# Mutational analysis of an antibody interface with a UPF0250 protein

The target was UPF0250 protein SAMN05660831_01950 from Pseudomonadota, or possibly one domain of it: MSEEETAFEFPCTFPLKVMGSHDEAFESEVLALVRDHVGEPGEEAIQRRASRNGRYLSLTVTFTATSKAQLDDLYRALNASDRVLMTL

The starting binder was an antibody Fv: VH: QVQLQQSGPRLVRPSQTLSLTCAISGDSIDKEFVGWSWIRQSPSRGLEWLGRTASMQNMPNEYAVSVKSRITVNPDTSRNQFTLQLNSVTPEDTALYYCAREAFVKRSTYFDYWGQGTLVTVSS VL: QSALTQPASVSGSPGQSITISCTGTSSDVRMLDYITWYQQHPDKAPKVLLYYVSKRISGVSSRFSGSKSGNTASLTISGLQAEDQADYHCSSLIGPSNIVFGGGTKLTVL

Here is the predicted structure of the unmutated complex.
Amino acid sequence: MSEEETAFEFPCTFPLKVMGSHDEAFESEVLALVRDHVGEPGEEAIQRRASRNGRYLSLTVTFTATSKAQLDDLYRALNASDRVLMTL
Amino acid sequence: QVQLQQSGPRLVRPSQTLSLTCAISGDSIDKEFVGWSWIRQSPSRGLEWLGRTASMQNMPNEYAVSVKSRITVNPDTSRNQFTLQLNSVTPEDTALYYCAREAFVKRSTYFDYWGQGTLVTVSS
Amino acid sequence: QSALTQPASVSGSPGQSITISCTGTSSDVRMLDYITWYQQHPDKAPKVLLYYVSKRISGVSSRFSGSKSGNTASLTISGLQAEDQADYHCSSLIGPSNIVFGGGTKLTVL
Repeated sequence: MSEEETAFEFPCTFPLKVMGSHDEAFESEVLALVRDHVGEPGEEAIQRRASRNGRYLSLTVTFTATSKAQLDDLYRALNASDRVLMTL
Repeated sequence: QVQLQQSGPRLVRPSQTLSLTCAISGDSIDKEFVGWSWIRQSPSRGLEWLGRTASMQNMPNEYAVSVKSRITVNPDTSRNQFTLQLNSVTPEDTALYYCAREAFVKRSTYFDYWGQGTLVTVSS
Repeated sequence: QSALTQPASVSGSPGQSITISCTGTSSDVRMLDYITWYQQHPDKAPKVLLYYVSKRISGVSSRFSGSKSGNTASLTISGLQAEDQADYHCSSLIGPSNIVFGGGTKLTVL
């Protein structure tokens, strides 16, 4: 197998990871952006974890990605949000 | 001032487990928005990221596909250090191993502090 | 073989400008969106110079600059100095479990 890490083959299961302040506004904004770009995630697709000190929230939202353009658009929207502090 | 100090054996026999430790000073392993990674370097493969642990407890450890079946990265918060375990090594695992702090930003990461490096030879 | 391709070596004379390329494949998500550059002197760990293609780490000389066009990111070193002789690596996060480094470029200052 190539040493080159193969990019995503679409469609694929994609685990979006996002972190921001531990509040309802951050979560609501992220989930709205996900909905607008890839569709409503079911509750089983959402993992929520507070940071150890409780100040931050990490969301992992798993969805089916259908193209690079779809992912790029979603990440562009997340990067534009002042509530989003980190994406992976 | 953040410093990463590596320790561990420099010679490992094939089929054994390679174990290295990275002790952190001037920072906490629980620091948010960072990860703690192992990276190796060899003439044939260049720099190769192996895996990370991160302070956010809901973030699972992530491992490179090439080593995912053999690698574990373990944080030790009480000692402010983290370890690499790589099972079933072969001579192809011979490399200079680094630990590094991984700064997380939007859509990217970079390694801003590195350990001193440990040359590990896998040989009979 | 890396998803990020760099020339094996480049050379230049003091005072010149040189450019080191880092080329990715068009099929890779996020491969060249946010390239990071590292400098590595012999027997030392890499040192980060730039991230986000062109954003300079604090304390890094303004002689180092970065750019991207198409599938190629570039590190440019102006006013080349002897101490710039080192290996240079590009890197990208192409997924949560996938950080890729280019093969590295040895810069020789003549």

The site spanned a strand surface including Met19, Tyr56, Met86 and Leu88, a loop at Ser51 to Asn53, a helix bearing Tyr75 and Asn79, and the N-terminal segment. Target residues carry no prefix, while H: and L: mark the heavy and light chains, numbered sequentially rather than by an antibody convention.

All structures and outcomes were computed, and no binding was measured. Each round mutated the working design, the best variant so far, and was compared with it.

## 1. H:Arg107His and L:Val29Glu

In CDR-H3, H:Arg107 formed a salt bridge with Asp72, lay against Tyr75 and hydrogen-bonded through its backbone to Thr87. In CDR-L1, L:Val29 touched Phe8 and Lys68. The double mutant ranked lower and was set aside. It could not be placed reliably on the target, so no contacts explained the loss and neither mutation could be singled out.

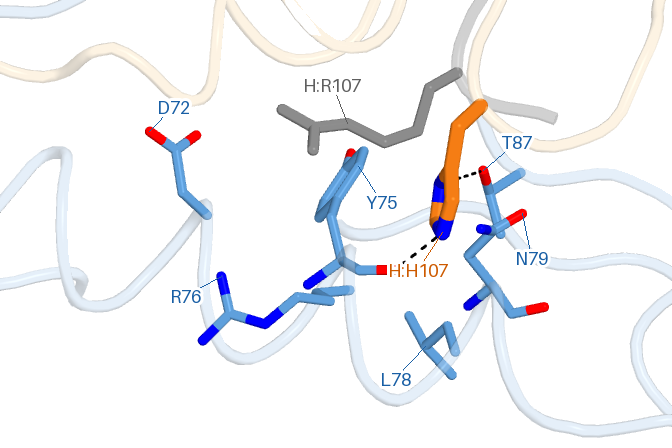
H:Arg107His near Asp72, Tyr75 and Thr87, with the old side chain gray, the new one orange and target residues blue. In every panel, a dashed line is a polar contact in that particular model; some don't hold up in repeat predictions, and the text doesn't count them.

## 2. H:Met59Leu

H:Met59, in CDR-H2, only grazed Met86 and Leu88. The leucine variant was predicted to bind more tightly and became the working design. H:Leu59 rested against Lys17, and L:Ile94 reached Thr6. Being less flexible than methionine, leucine may have settled more readily against the strand surface.

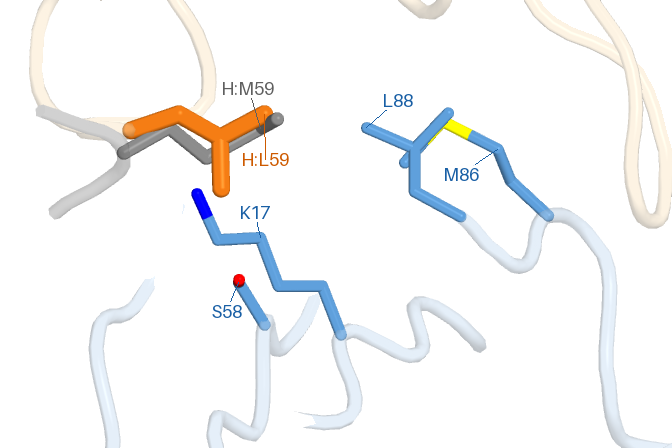
H:Met59Leu with Lys17, Met86 and Leu88.

## 3. H:Phe33Pro and H:Phe104Leu

H:Phe33 of CDR-H1 contacted Met19, Tyr56, Leu85 and Met86, while H:Phe104 of CDR-H3 covered Met86 and Leu88. Replacing both caused a large predicted loss, and the phenylalanines were retained. No dependable binding geometry emerged. The hydrophobic patch probably needed at least one of these broad rings, although proline may also have distorted its loop.

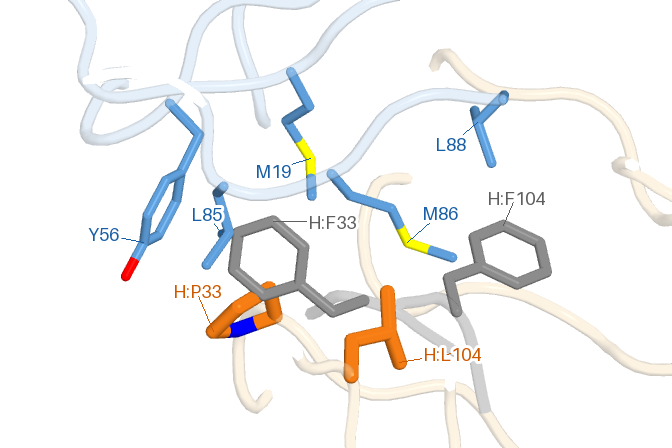
H:Phe33Pro and H:Phe104Leu with Met19, Tyr56, Met86 and Leu88.

## 4. L:Asn98Arg

L:Asn98, in CDR-L3, made marginal contact with Glu5. Arginine left the ranking essentially unchanged, and the working design stood. The new side chain formed a salt bridge with Glu5, but the cost of desolvating and ordering it may have offset the attraction.

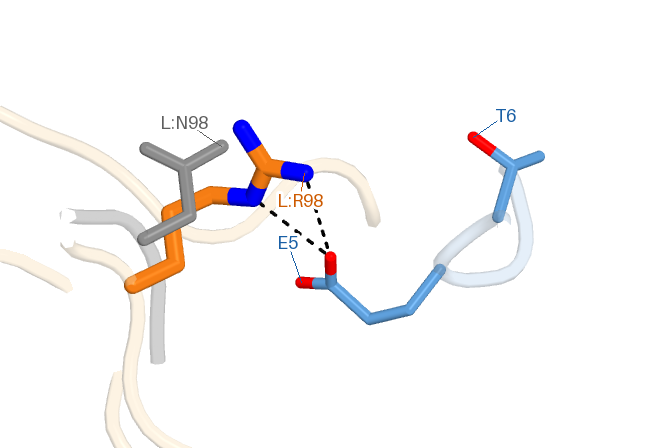
L:Asn98Arg beside Glu5 and Thr6.

## 5. H:Met56Gly and L:Asn98Arg

H:Met56 of CDR-H2 scarcely reached Arg52, and L:Asn98 still only brushed Glu5. The modelled interface improved, and both mutations were carried forward. The binder shifted, H:Gly56 made a backbone-to-backbone hydrogen bond with Arg52, and L:Arg98 paired with Glu5. Since arginine alone had been neutral, glycine probably made the difference, perhaps by letting CDR-H2 fit closer to the target loop.

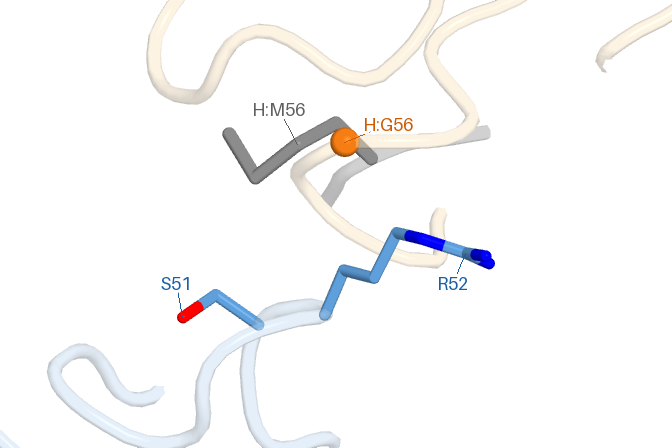
H:Met56Gly beside Ser51 and Arg52.

## 6. H:Arg107Pro

By this stage, H:Arg107 leaned on Asn79 and hydrogen-bonded to its backbone. Proline brought a large predicted gain and entered the working design. It still touched Asn79, while H:Phe104 gained contact with Leu88 and H:Lys106 bonded to the Val84 backbone, although the L:Arg98 salt bridge was lost. Removing a bulky side chain plausibly let its CDR-H3 neighbours seat better.

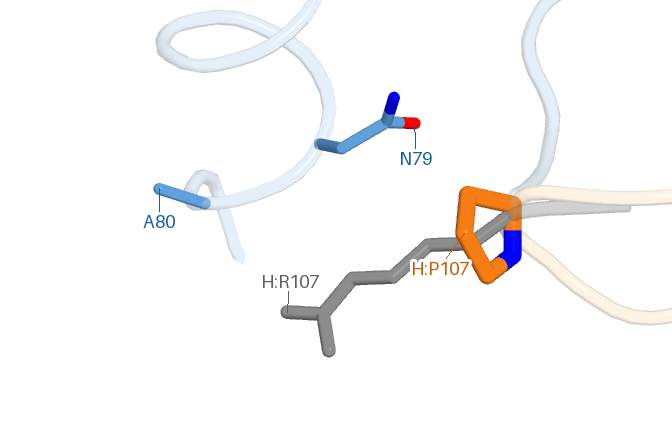
H:Arg107Pro with Asn79 and Ala80.

## 7. H:Gly56Lys

H:Gly56 met Arg52 through a hydrogen bond between their backbones. With lysine there, the design was predicted to bind much more weakly, so glycine stayed. The bond disappeared and the new positive charge lay near Arg52, suggesting repulsion on top of the cost of added bulk.

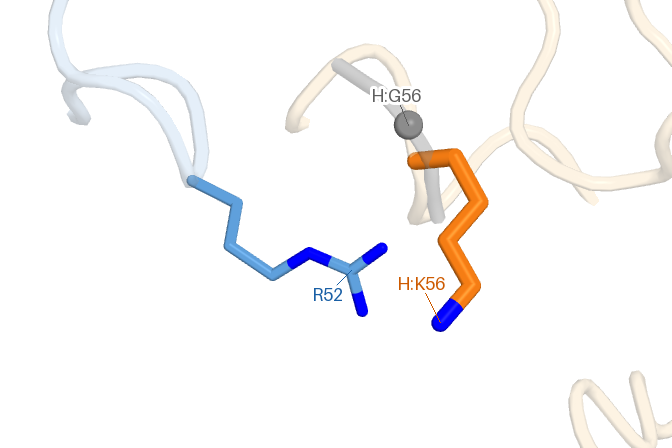
H:Gly56Lys next to Arg52.

## 8. H:Pro107Ala

H:Pro107 sat against Asn79. Alanine was predicted to be harmless but offered no advantage, and proline remained. Alanine made the same contact, implying that the gain in round 6 owed more to a compact, uncharged side chain than to the rigidity of proline.

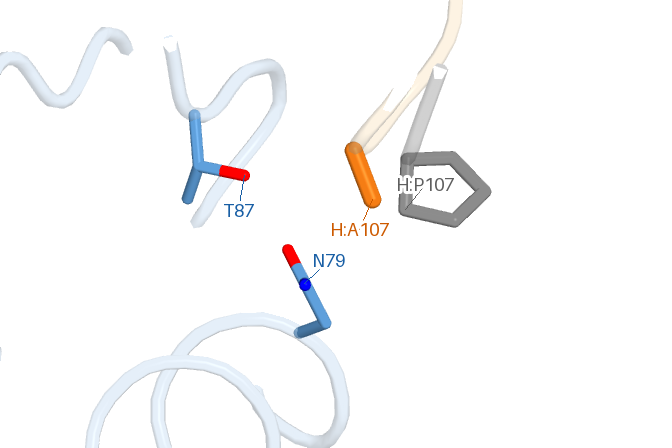
H:Pro107Ala with Asn79 and Thr87.

## 9. L:Pro96Ile

In CDR-L3, L:Pro96 nestled against Phe14 and Pro15. The modelled interface deteriorated sharply with isoleucine, which was discarded. L:Ile96 touched only Pro15, the binder moved, and CDR-H2 lost contacts with Met19, Arg49 and Arg52. Proline may have maintained a loop shape that helped position the whole Fv.

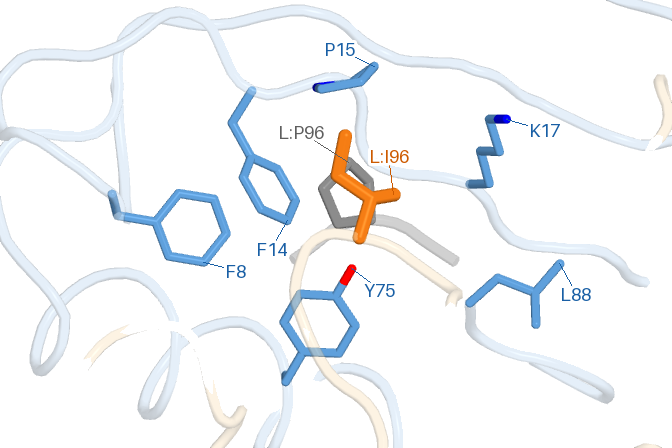
L:Pro96Ile with Phe14, Pro15 and neighbouring target residues.

## 10. L:Val29Ile

L:Val29 contacted Phe8 and Leu71. The isoleucine variant ranked about level and was not adopted. It kept both contacts and also reached Phe10 and Phe14, so this hydrophobic cluster apparently had room for a larger residue without rewarding it.

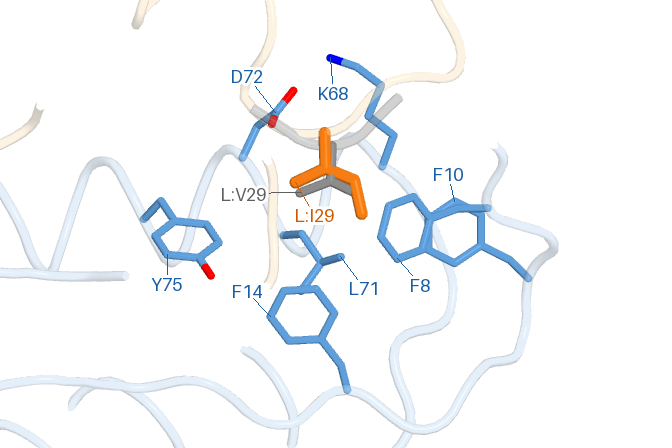
L:Val29Ile among Phe8, Phe10, Phe14 and Leu71.

## 11. L:Ser97Gly

L:Ser97 of CDR-L3 lay against Leu88. Glycine produced no appreciable predicted change, and serine was kept. Contact with Leu88 faded while the L:Pro96 backbone gained a hydrogen bond to Lys17, possibly an even exchange.

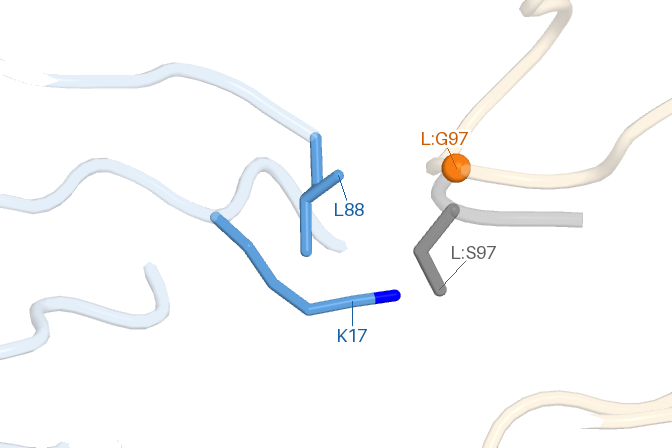
L:Ser97Gly near Lys17 and Leu88.

## 12. H:Gly56Gln

This round placed a neutral polar side chain on H:Gly56, the backbone partner of Arg52. The variant ranked lower and was dropped. Because the hydrogen bond survived, the contacts did not explain the loss; the loop may prefer a conformation most accessible to glycine.

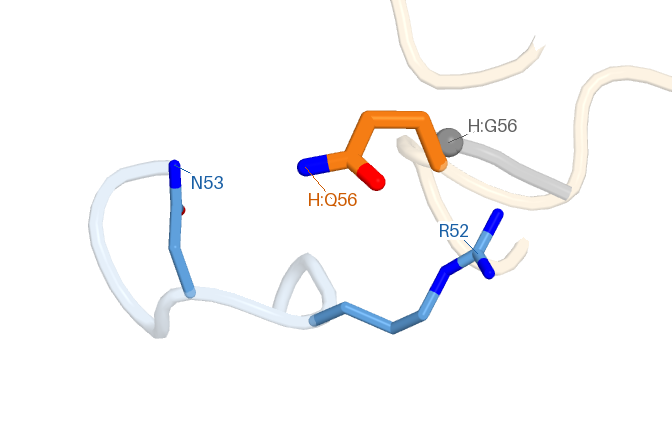
H:Gly56Gln beside Arg52 and Asn53.

## 13. H:Gly56Leu

H:Gly56, still bonded to Arg52, was next given a hydrophobic side chain. Leucine was predicted to be harmful and was not retained. It reached Met19 and Tyr56, but the Arg52 bond vanished, as did those from H:Glu32 to Ser51 and Asn53. Accommodating the side chain probably disturbed the fit against this target loop.

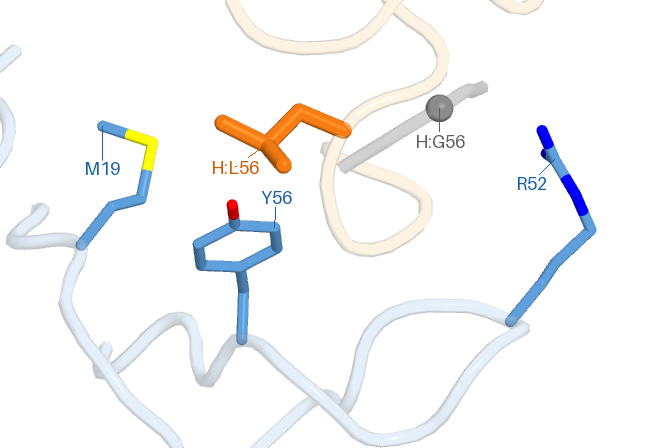
H:Gly56Leu with Met19, Arg52 and Tyr56.

## 14. H:Gln57Glu and H:Thr109Phe

H:Gln57 of CDR-H2 rested on Met19, and H:Thr109 of CDR-H3 skimmed Met86 and Leu88. The pair ranked far lower and was rejected. Glutamate stayed on Met19 and phenylalanine engaged Met86 and Leu88, but the binder shifted and lost hydrogen bonds to Ala50, Ser51 and Arg52. Charge beside a nonpolar residue, the bulky ring, or both could have been responsible.

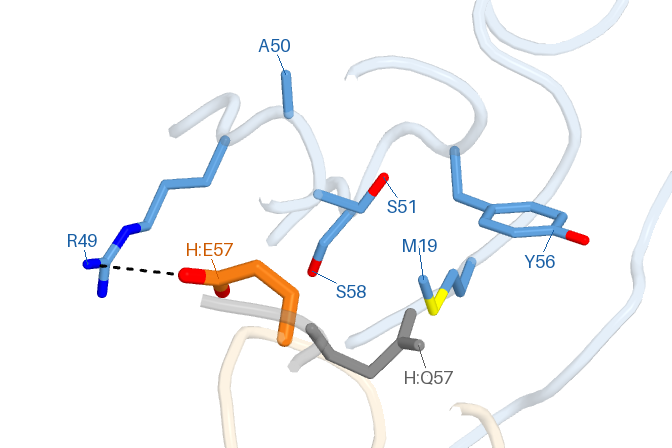
H:Gln57Glu with Met19, Ala50, Ser51 and Tyr56.

## 15. H:Thr109Ile and L:Met31His

H:Thr109 lay at the fringe of Met86 and Leu88, while L:Met31 of CDR-L1 touched Thr6. Together the mutations gave a predicted loss, and neither was kept. Isoleucine contacted Leu88, whereas histidine found no stable partner. Losing the Thr6 contact or crowding CDR-H3 may have mattered, but the effects could not be separated.

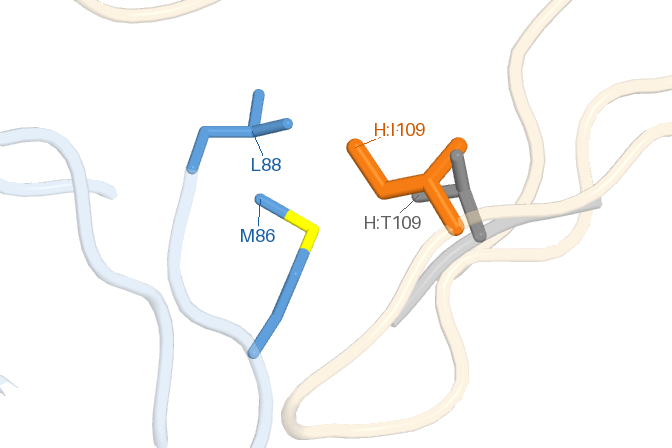
H:Thr109Ile near Met86 and Leu88.

## 16. L:Arg30Ile and L:Pro96Val

L:Arg30 of CDR-L1 lay along Tyr75, and L:Pro96 met Phe14 and Pro15. This variant was predicted to bind far more weakly, leaving the working design unchanged. L:Ile30 only brushed Lys68, while L:Val96 contacted Phe14 and Tyr75. As in round 9, a β-branched residue may have substituted poorly for proline, though removing arginine could also have contributed.

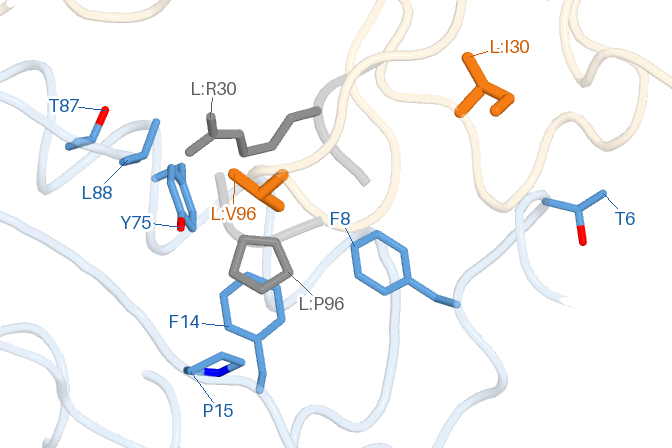
L:Pro96Val and L:Arg30Ile with Phe14, Pro15 and Tyr75.

## 17. L:Ser26Gln

L:Ser26, in CDR-L1, had only glancing contact with Lys68. The mutation was predicted to be harmless but was not taken forward. Glutamine engaged Lys68 no further, consistent with a peripheral position.

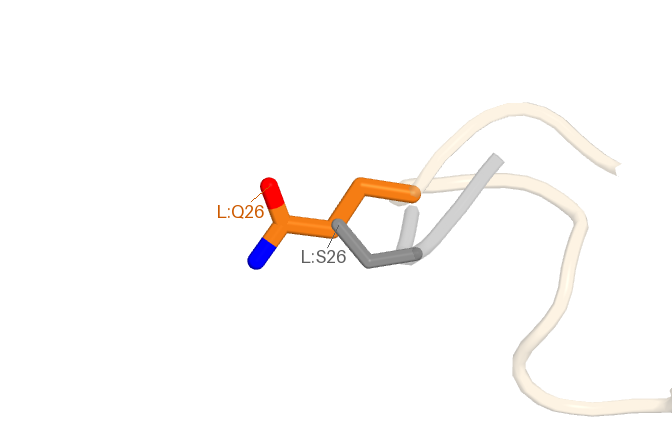
L:Ser26Gln, with no target residue close enough to be drawn.

## 18. H:Gln57Leu

H:Gln57 contacted Met19. Leucine ranked about the same, so glutamine remained. The new side chain touched Met19 and Tyr56, but H:Phe33 lost Met19, and the hydrogen bonds from H:Glu32 to Ser51 and H:Gly56 to Arg52 disappeared. The added hydrophobic contact and a new H:Asn58 backbone bond to Arg49 may have compensated.

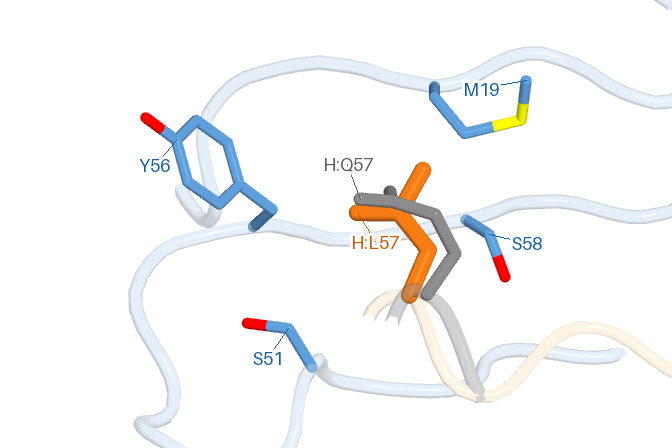
H:Gln57Leu with Met19, Ser51 and Tyr56.

## The final design and the preferences of the target

The best design overall carried H:Met56Gly, H:Met59Leu, H:Arg107Pro and L:Asn98Arg. It ranked far higher than the start, and its interface was predicted with confidence.

Its sequence was: VH: QVQLQQSGPRLVRPSQTLSLTCAISGDSIDKEFVGWSWIRQSPSRGLEWLGRTASGQNLPNEYAVSVKSRITVNPDTSRNQFTLQLNSVTPEDTALYYCAREAFVKPSTYFDYWGQGTLVTVSS VL: QSALTQPASVSGSPGQSITISCTGTSSDVRMLDYITWYQQHPDKAPKVLLYYVSKRISGVSSRFSGSKSGNTASLTISGLQAEDQADYHCSSLIGPSRIVFGGGTKLTVL

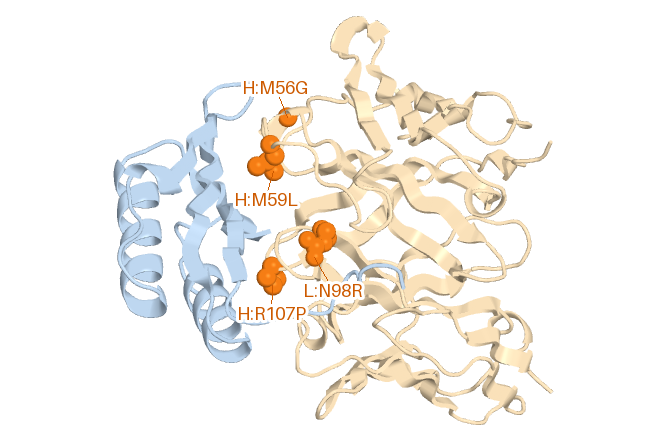
The final complex, with the target pale blue, the binder pale orange and side chains that differ from the start as orange spheres.

The predictions favored hydrophobic cover of the strand surface around Met19, Met86 and Leu88, supplied by leucine at H:59 and phenylalanines at H:33 and H:104, the latter two tested only together. They also favored glycine at H:56 beside Arg52, compact proline or alanine at H:107 against Asn79, and proline at L:96 against Phe14 and Pro15. Valine or isoleucine served equally at L:29. Polar contacts from H:Asp30 and H:Glu32 to the Arg52 loop, and from H:Lys106 and L:Tyr34 to Asn79, flanked this surface, although these binder residues were never varied.

The predictions argued against side chains at H:56, especially a positive one, against β-branched residues at L:96, and against removing both phenylalanines. Glutamate at L:29 or H:57 and larger residues at H:109 remained suspect, having appeared only in lower-ranking pairs. Extra contacts or a peripheral salt bridge alone earned little; the modelled interface seemed to depend more on how well the loops fitted the target.